# Editing a nanobody against a DUF1858 domain-containing protein

The target is a DUF1858 domain-containing protein from Eubacteriales.

Target sequence: MIVLNEKVIDFNKTIYELCSSDQSISRILAEIGFTDILKLGMINTVGRFMTIPKGASLKKLDLNMVIQAFKEQGYVVIT

Starting nanobody, numbered sequentially along the chain: QVQLQESGGGLVQPGGSLRLSCIASGRVSSILVIGWFRQVPGKERTFVSGIMLSDGSIYYVNSVKGRFTISRDRAKNTVYLQMNSLKPEDTAVYYCAAFVLDDAKMYWGQGTQVTVSS

Nothing here is measured: structures and outcomes alike are computed predictions.

## V33G+M52W+M106T

Q: Should this mutant be expected to bind worse than the starting design, our first reference?

A: No, it is predicted to bind better and becomes the reference. In CDR2, W52 keeps methionine's contacts with target F49 and M50, adds V46, K54 and L58, and hydrogen-bonds to the F49 backbone. In CDR3, T106 gives up target M42 but hydrogen-bonds to T45, which binder W108 now touches too. In CDR1, G33 largely withdraws from target F49. No single edit can claim the gain.

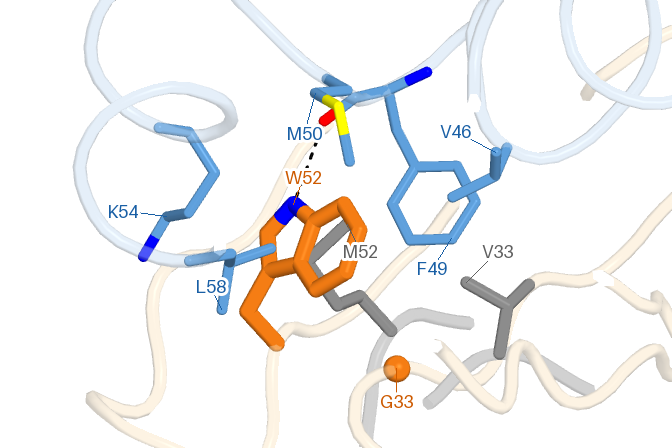
M52W and V33G near target V46, F49, M50, K54 and L58, with old side chains gray, new ones orange and target residues blue. In every panel, a dashed line is a polar contact in that particular model; the text follows the consensus of the predictions, so the two can differ.

## W52F

Q: After W52F, is modelled binding more or less avid?

A: Much more avid, it seems, so this is the new reference. F52 loses the backbone hydrogen bond but touches the same target residues. CDR3 also gains contacts: L101 with target I37, A104 with K39, and T106 with the G41 backbone, through a hydrogen bond. The smaller ring may fit this largely hydrophobic patch better, letting CDR3 settle.

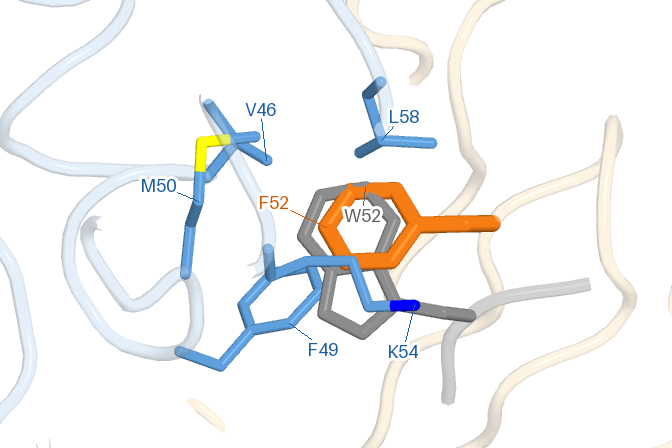
W52F beside target V46, F49, M50, K54 and L58.

## S57V+A104F+T106L

Q: Would ordering this mutant give me a better predicted binder?

A: No, a far worse one. Valine at CDR2 position 57 loses serine's hydrogen bond to target K54, and L106 loses threonine's to G41 and T45. F104 trades target K39 for I37 and M42. The pose shifts, and binder F52 leaves target V46 and L58. The new hydrophobic contacts apparently fail to compensate.

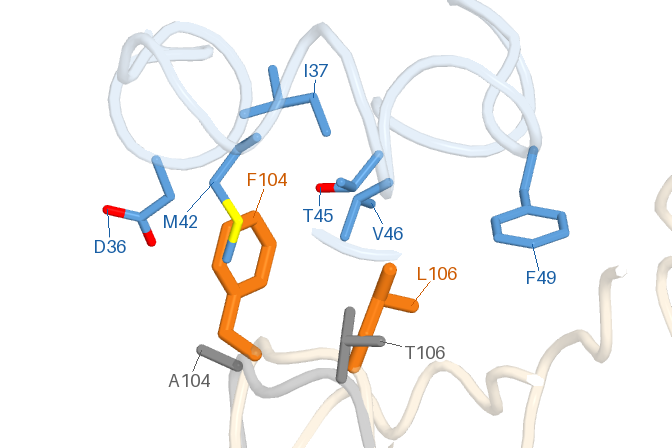
T106L and A104F near target D36, I37, M42 and T45, with the old binder laid onto the new pose.

## G33A

Q: Is G33A predicted to bind better or worse than the reference?

A: Worse. Glycine makes no steady contact, whereas alanine's methyl group meets target F49. An extra contact need not help: this one may crowd a ring that binder F52 and F99 already touch.

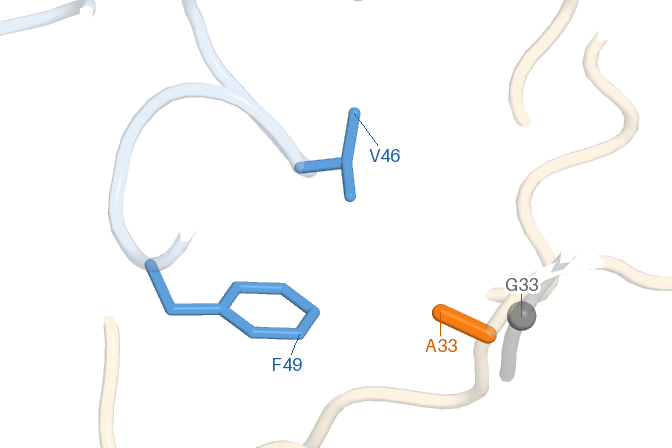
G33A beside target V46 and F49.

## D55T+Y59F+T106I

Q: Should this count as a predicted gain-of-binding mutant?

A: No, it loses heavily, and its placement on the target is uncertain. The edits remove the CDR2 carboxylate paired with target K54, the hydroxyl of the tyrosine beside target F49, and the threonine bonded to target G41 and T45. Lost polar anchors are a plausible cause.

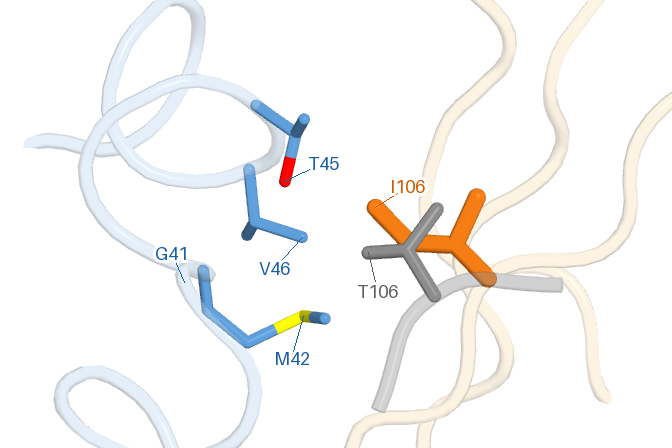
T106I near target G41, M42, T45 and V46.

## A104P

Q: Can A104P be regarded as beneficial for modelled target engagement?

A: No, it is strongly detrimental. Proline keeps alanine's contact with target K39 but loses D36. Binder L101 leaves target I37, T106 loses its bond to target G41, and binder D102 approaches the like-charged target D36. Proline's constrained backbone probably distorts CDR3.

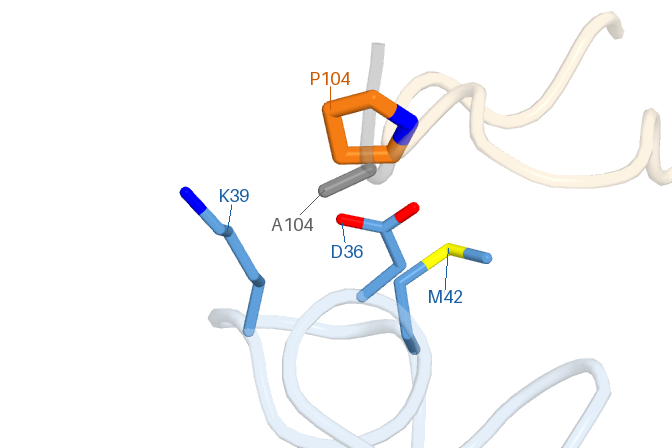
A104P beside target D36, K39 and M42.

## Y59D+V100Y+L101Y

Q: Should we expect this mutant to bind worse than the reference?

A: Yes, far worse, with no reliable docking to inspect. Aspartate replaces the ring lying against target F49. Tyrosines replace V100, which only grazes target M42, and L101, which rests against target D36 and I37. Buried charge or excess bulk could be responsible.

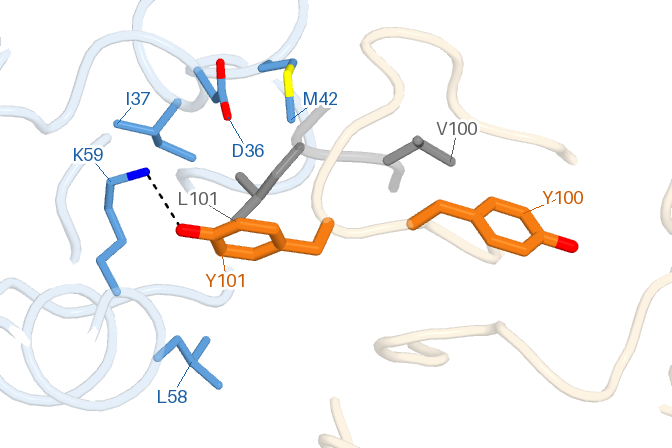
L101Y and V100Y near target D36, I37 and M42.

## Y59I

Q: After Y59I, does the model suggest more or less avid binding?

A: Less avid. Isoleucine touches target F49 just as tyrosine does, so the contacts do not explain the drop. Its branched shape may suit this spot less well.

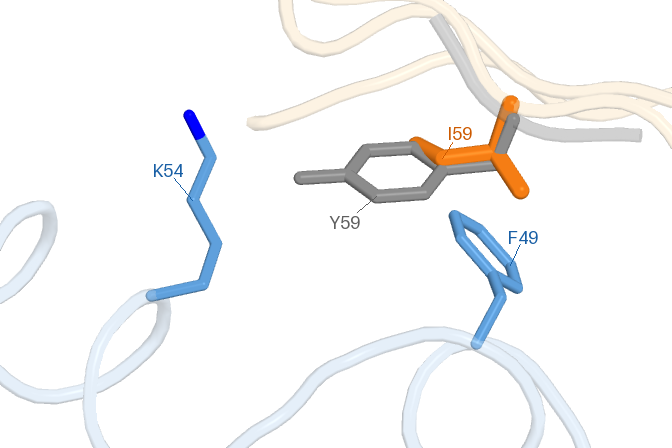
Y59I near target F49 and K54.

## L101M+A104F+T106P

Q: Do the predictions make this mutant a better binder to order?

A: No, a much poorer one. M101 leaves target D36 and I37 for L58 and K59, while F104 keeps alanine's partners. P106 still touches target T45 but loses the hydrogen bonds to it and G41. Together, the edits appear to loosen CDR3's hold.

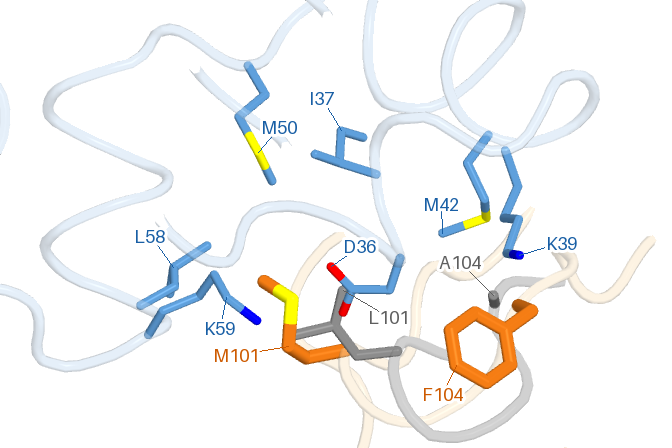
L101M and A104F near target D36, I37, K39, L58 and K59.

## F99V

Q: Does F99V raise or lower predicted binding?

A: It lowers it. This CDR3 phenylalanine spans target T45, V46 and F49. Valine keeps V46 and picks up M42 but loses the others, suggesting that it is too short to cover this helical surface.

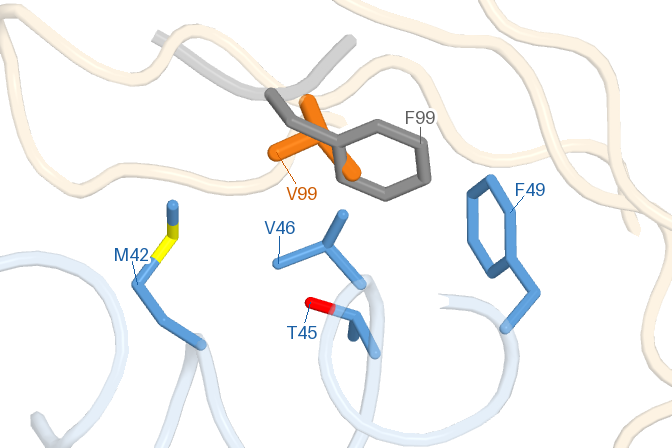
F99V beside target M42, T45, V46 and F49.

## L32V+F52W+V100S

Q: Is this mutant expected to gain binding?

A: No, it is expected to lose binding. V32 in CDR1 still touches target L58, which binder L101 now reaches too. W52 keeps phenylalanine's partners, and S100 remains peripheral. The contacts explain little, though the result agrees with the earlier preference for F52 over W52.

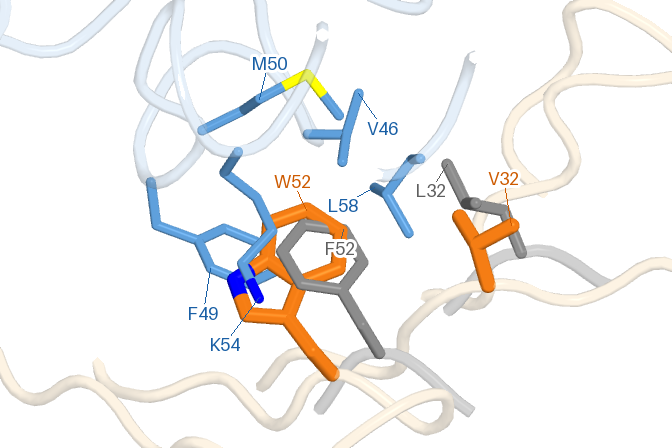
F52W and L32V near target V46, F49, M50, K54 and L58.

## S57E+Y59V+T106Y

Q: Are these edits computed to help engage the target?

A: No, they are very harmful, and the model cannot place the binder convincingly. They replace the serine bonded to target K54, the ring against F49 and the threonine bonded to G41 and T45. Tyrosine may be too large for that last site.

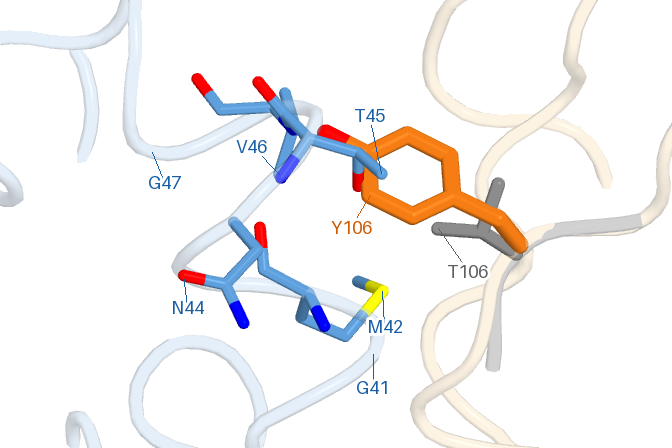
T106Y near target G41, M42 and T45, with the mutant laid onto the reference pose.

## F52S+Y59E+A104Y

Q: Should this mutant fall below the reference in predicted binding?

A: Yes, far below, with its docking unresolved. S52 removes the ring covering the target patch around F49 and M50, E59 brings charge near it, and Y104 adds bulk by target D36 and K39. Any of these could contribute.

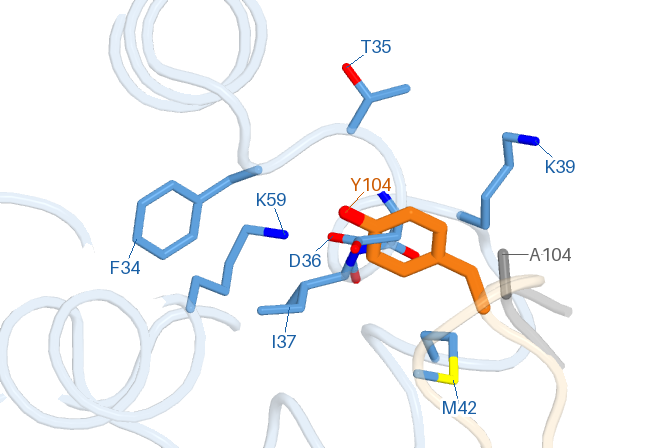
A104Y near target D36, I37 and K39, with the mutant laid onto the reference pose.

## F52Y+A104Y+T106Y

Q: With these edits, is computed binding tighter or weaker?

A: Much weaker, and no trustworthy arrangement emerges. Y52 adds a hydroxyl at the hydrophobic patch, while tyrosines replace small CDR3 residues facing target D36, K39, G41 and T45. Crowding is plausible, but F52Y cannot be judged separately.

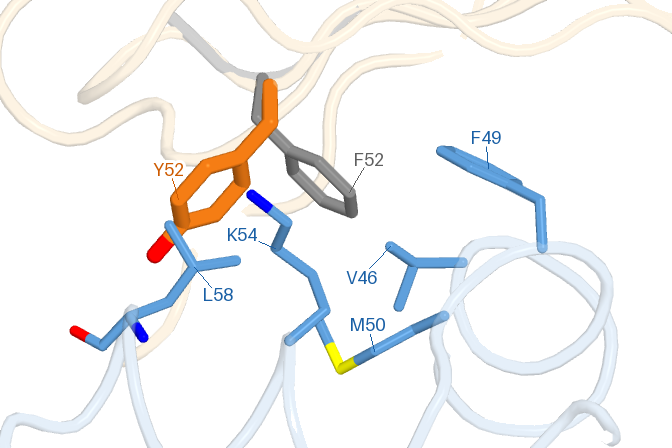
F52Y near target V46, F49, M50, K54 and L58, with the mutant laid onto the reference pose.

## F52L+Y59R+K105L

Q: Would this mutant give me a better binder, according to the model?

A: No, a far worse one. L52 retains target F49, M50 and K54 but misses V46 and L58. R59 keeps target F49, adding T14 and a hydrogen bond to the N12 backbone. Binder position 105 stays peripheral. Reduced coverage at position 52 may outweigh arginine's additions.

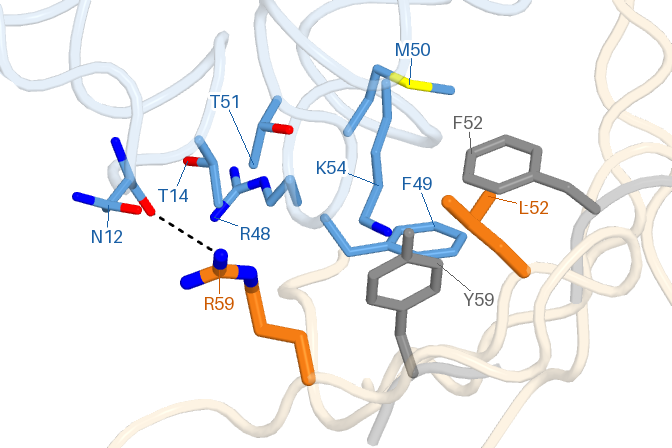
F52L and Y59R near target N12, T14, F49, M50 and K54.

## S54D+I58T+Y59G

Q: Is this mutant predicted to bind better or worse than the reference?

A: Better, and it becomes the reference. Binder S54 only brushes target L58, whereas D54 forms a salt bridge with target K54, joining binder D55. Binder T58, like isoleucine, makes no steady contact, and G59 largely releases target F49. Binder L32 loses target L58, and binder S57 loses its bond to target K54. The added charge pairing may drive the gain, but it is not tested alone.

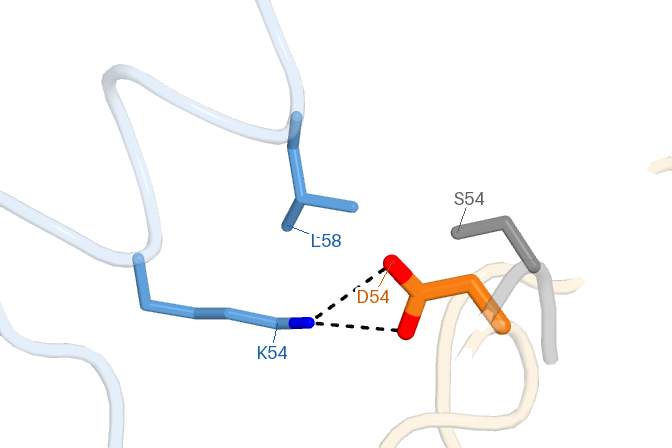
S54D near target K54 and L58.

## G50Y+L101Y+K105R

Q: Should this be considered a gain-of-binding mutant in the model?

A: No, it shows a large loss. In CDR2, Y50 presses against target F49, which glycine only skims. Y101 trades target D36 for K59, and R105 stays peripheral. Binder F52 loses target V46 and L58, and T106 loses its bond to target G41, suggesting that added bulk displaces existing anchors.

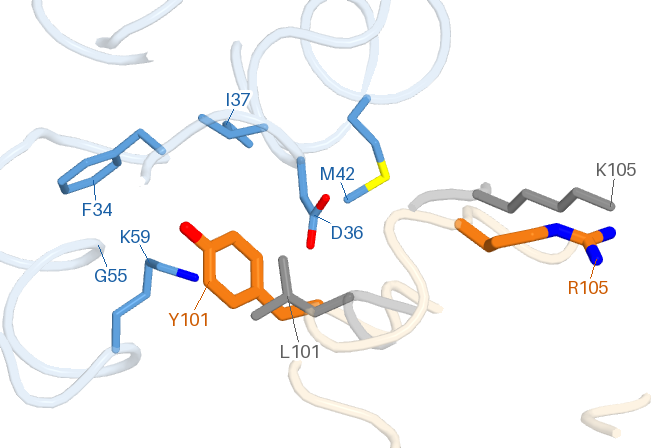
L101Y and K105R near target D36, I37, M42 and K59.

## T106L

Q: Can T106L be regarded as beneficial for predicted engagement?

A: No, it is detrimental. Leucine touches target M42 and T45 but cannot make threonine's hydrogen bonds to G41 and T45. Binder L101 also loses target D36, although L32 regains target L58. This isolated edit suggests that the hydroxyl matters, consistent with the losses in every mutant replacing T106.

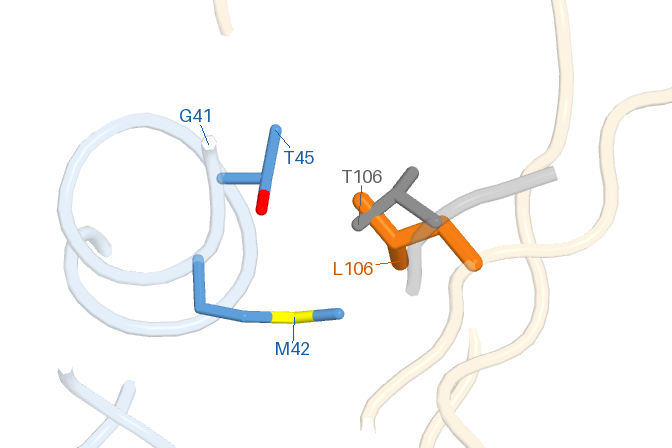
T106L beside target G41, M42 and T45.

## What the target wants

The best design carries V33G+M52F+S54D+I58T+Y59G+M106T. It is predicted to bind far better than the start, with a confidently modelled interface.

Final sequence: QVQLQESGGGLVQPGGSLRLSCIASGRVSSILGIGWFRQVPGKERTFVSGIFLDDGSTGYVNSVKGRFTISRDRAKNTVYLQMNSLKPEDTAVYYCAAFVLDDAKTYWGQGTQVTVSS

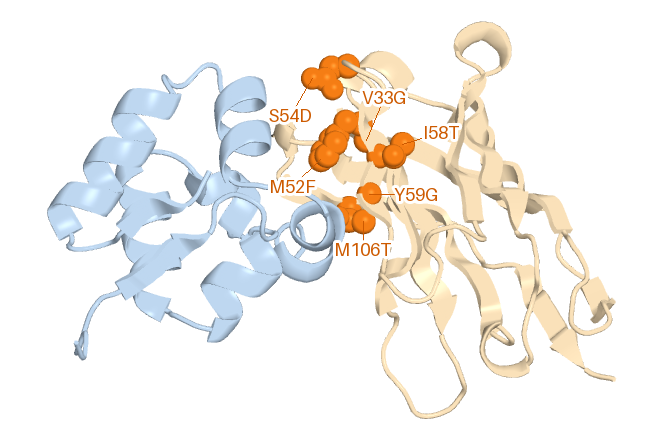
The final complex, with the target pale blue, the binder pale orange and side chains differing from the start as orange spheres.

The predictions favor aromatic coverage of the hydrophobic surface around target V46 and F49, supplied by binder F52 and F99. Framework F47 adds contact with target R48 and F49, while framework F37 and W108 meet target T45.

They also favor polar partners around that core: binder D54 and D55 for target K54, and a small hydroxyl-bearing residue, T106, for target T45 and the G41 backbone. Binder L101 and a compact A104 cover target D36, I37 and K39.

They disfavor even an alanine at binder position 33, tryptophan in place of F52, valine at 99, proline at 104 and leucine at 106. Bulky replacements at 50, 101 and 104 also look unfavorable, though only tested in combinations. Binder position 59 is less clear: isoleucine hurts, yet the best design has glycine there.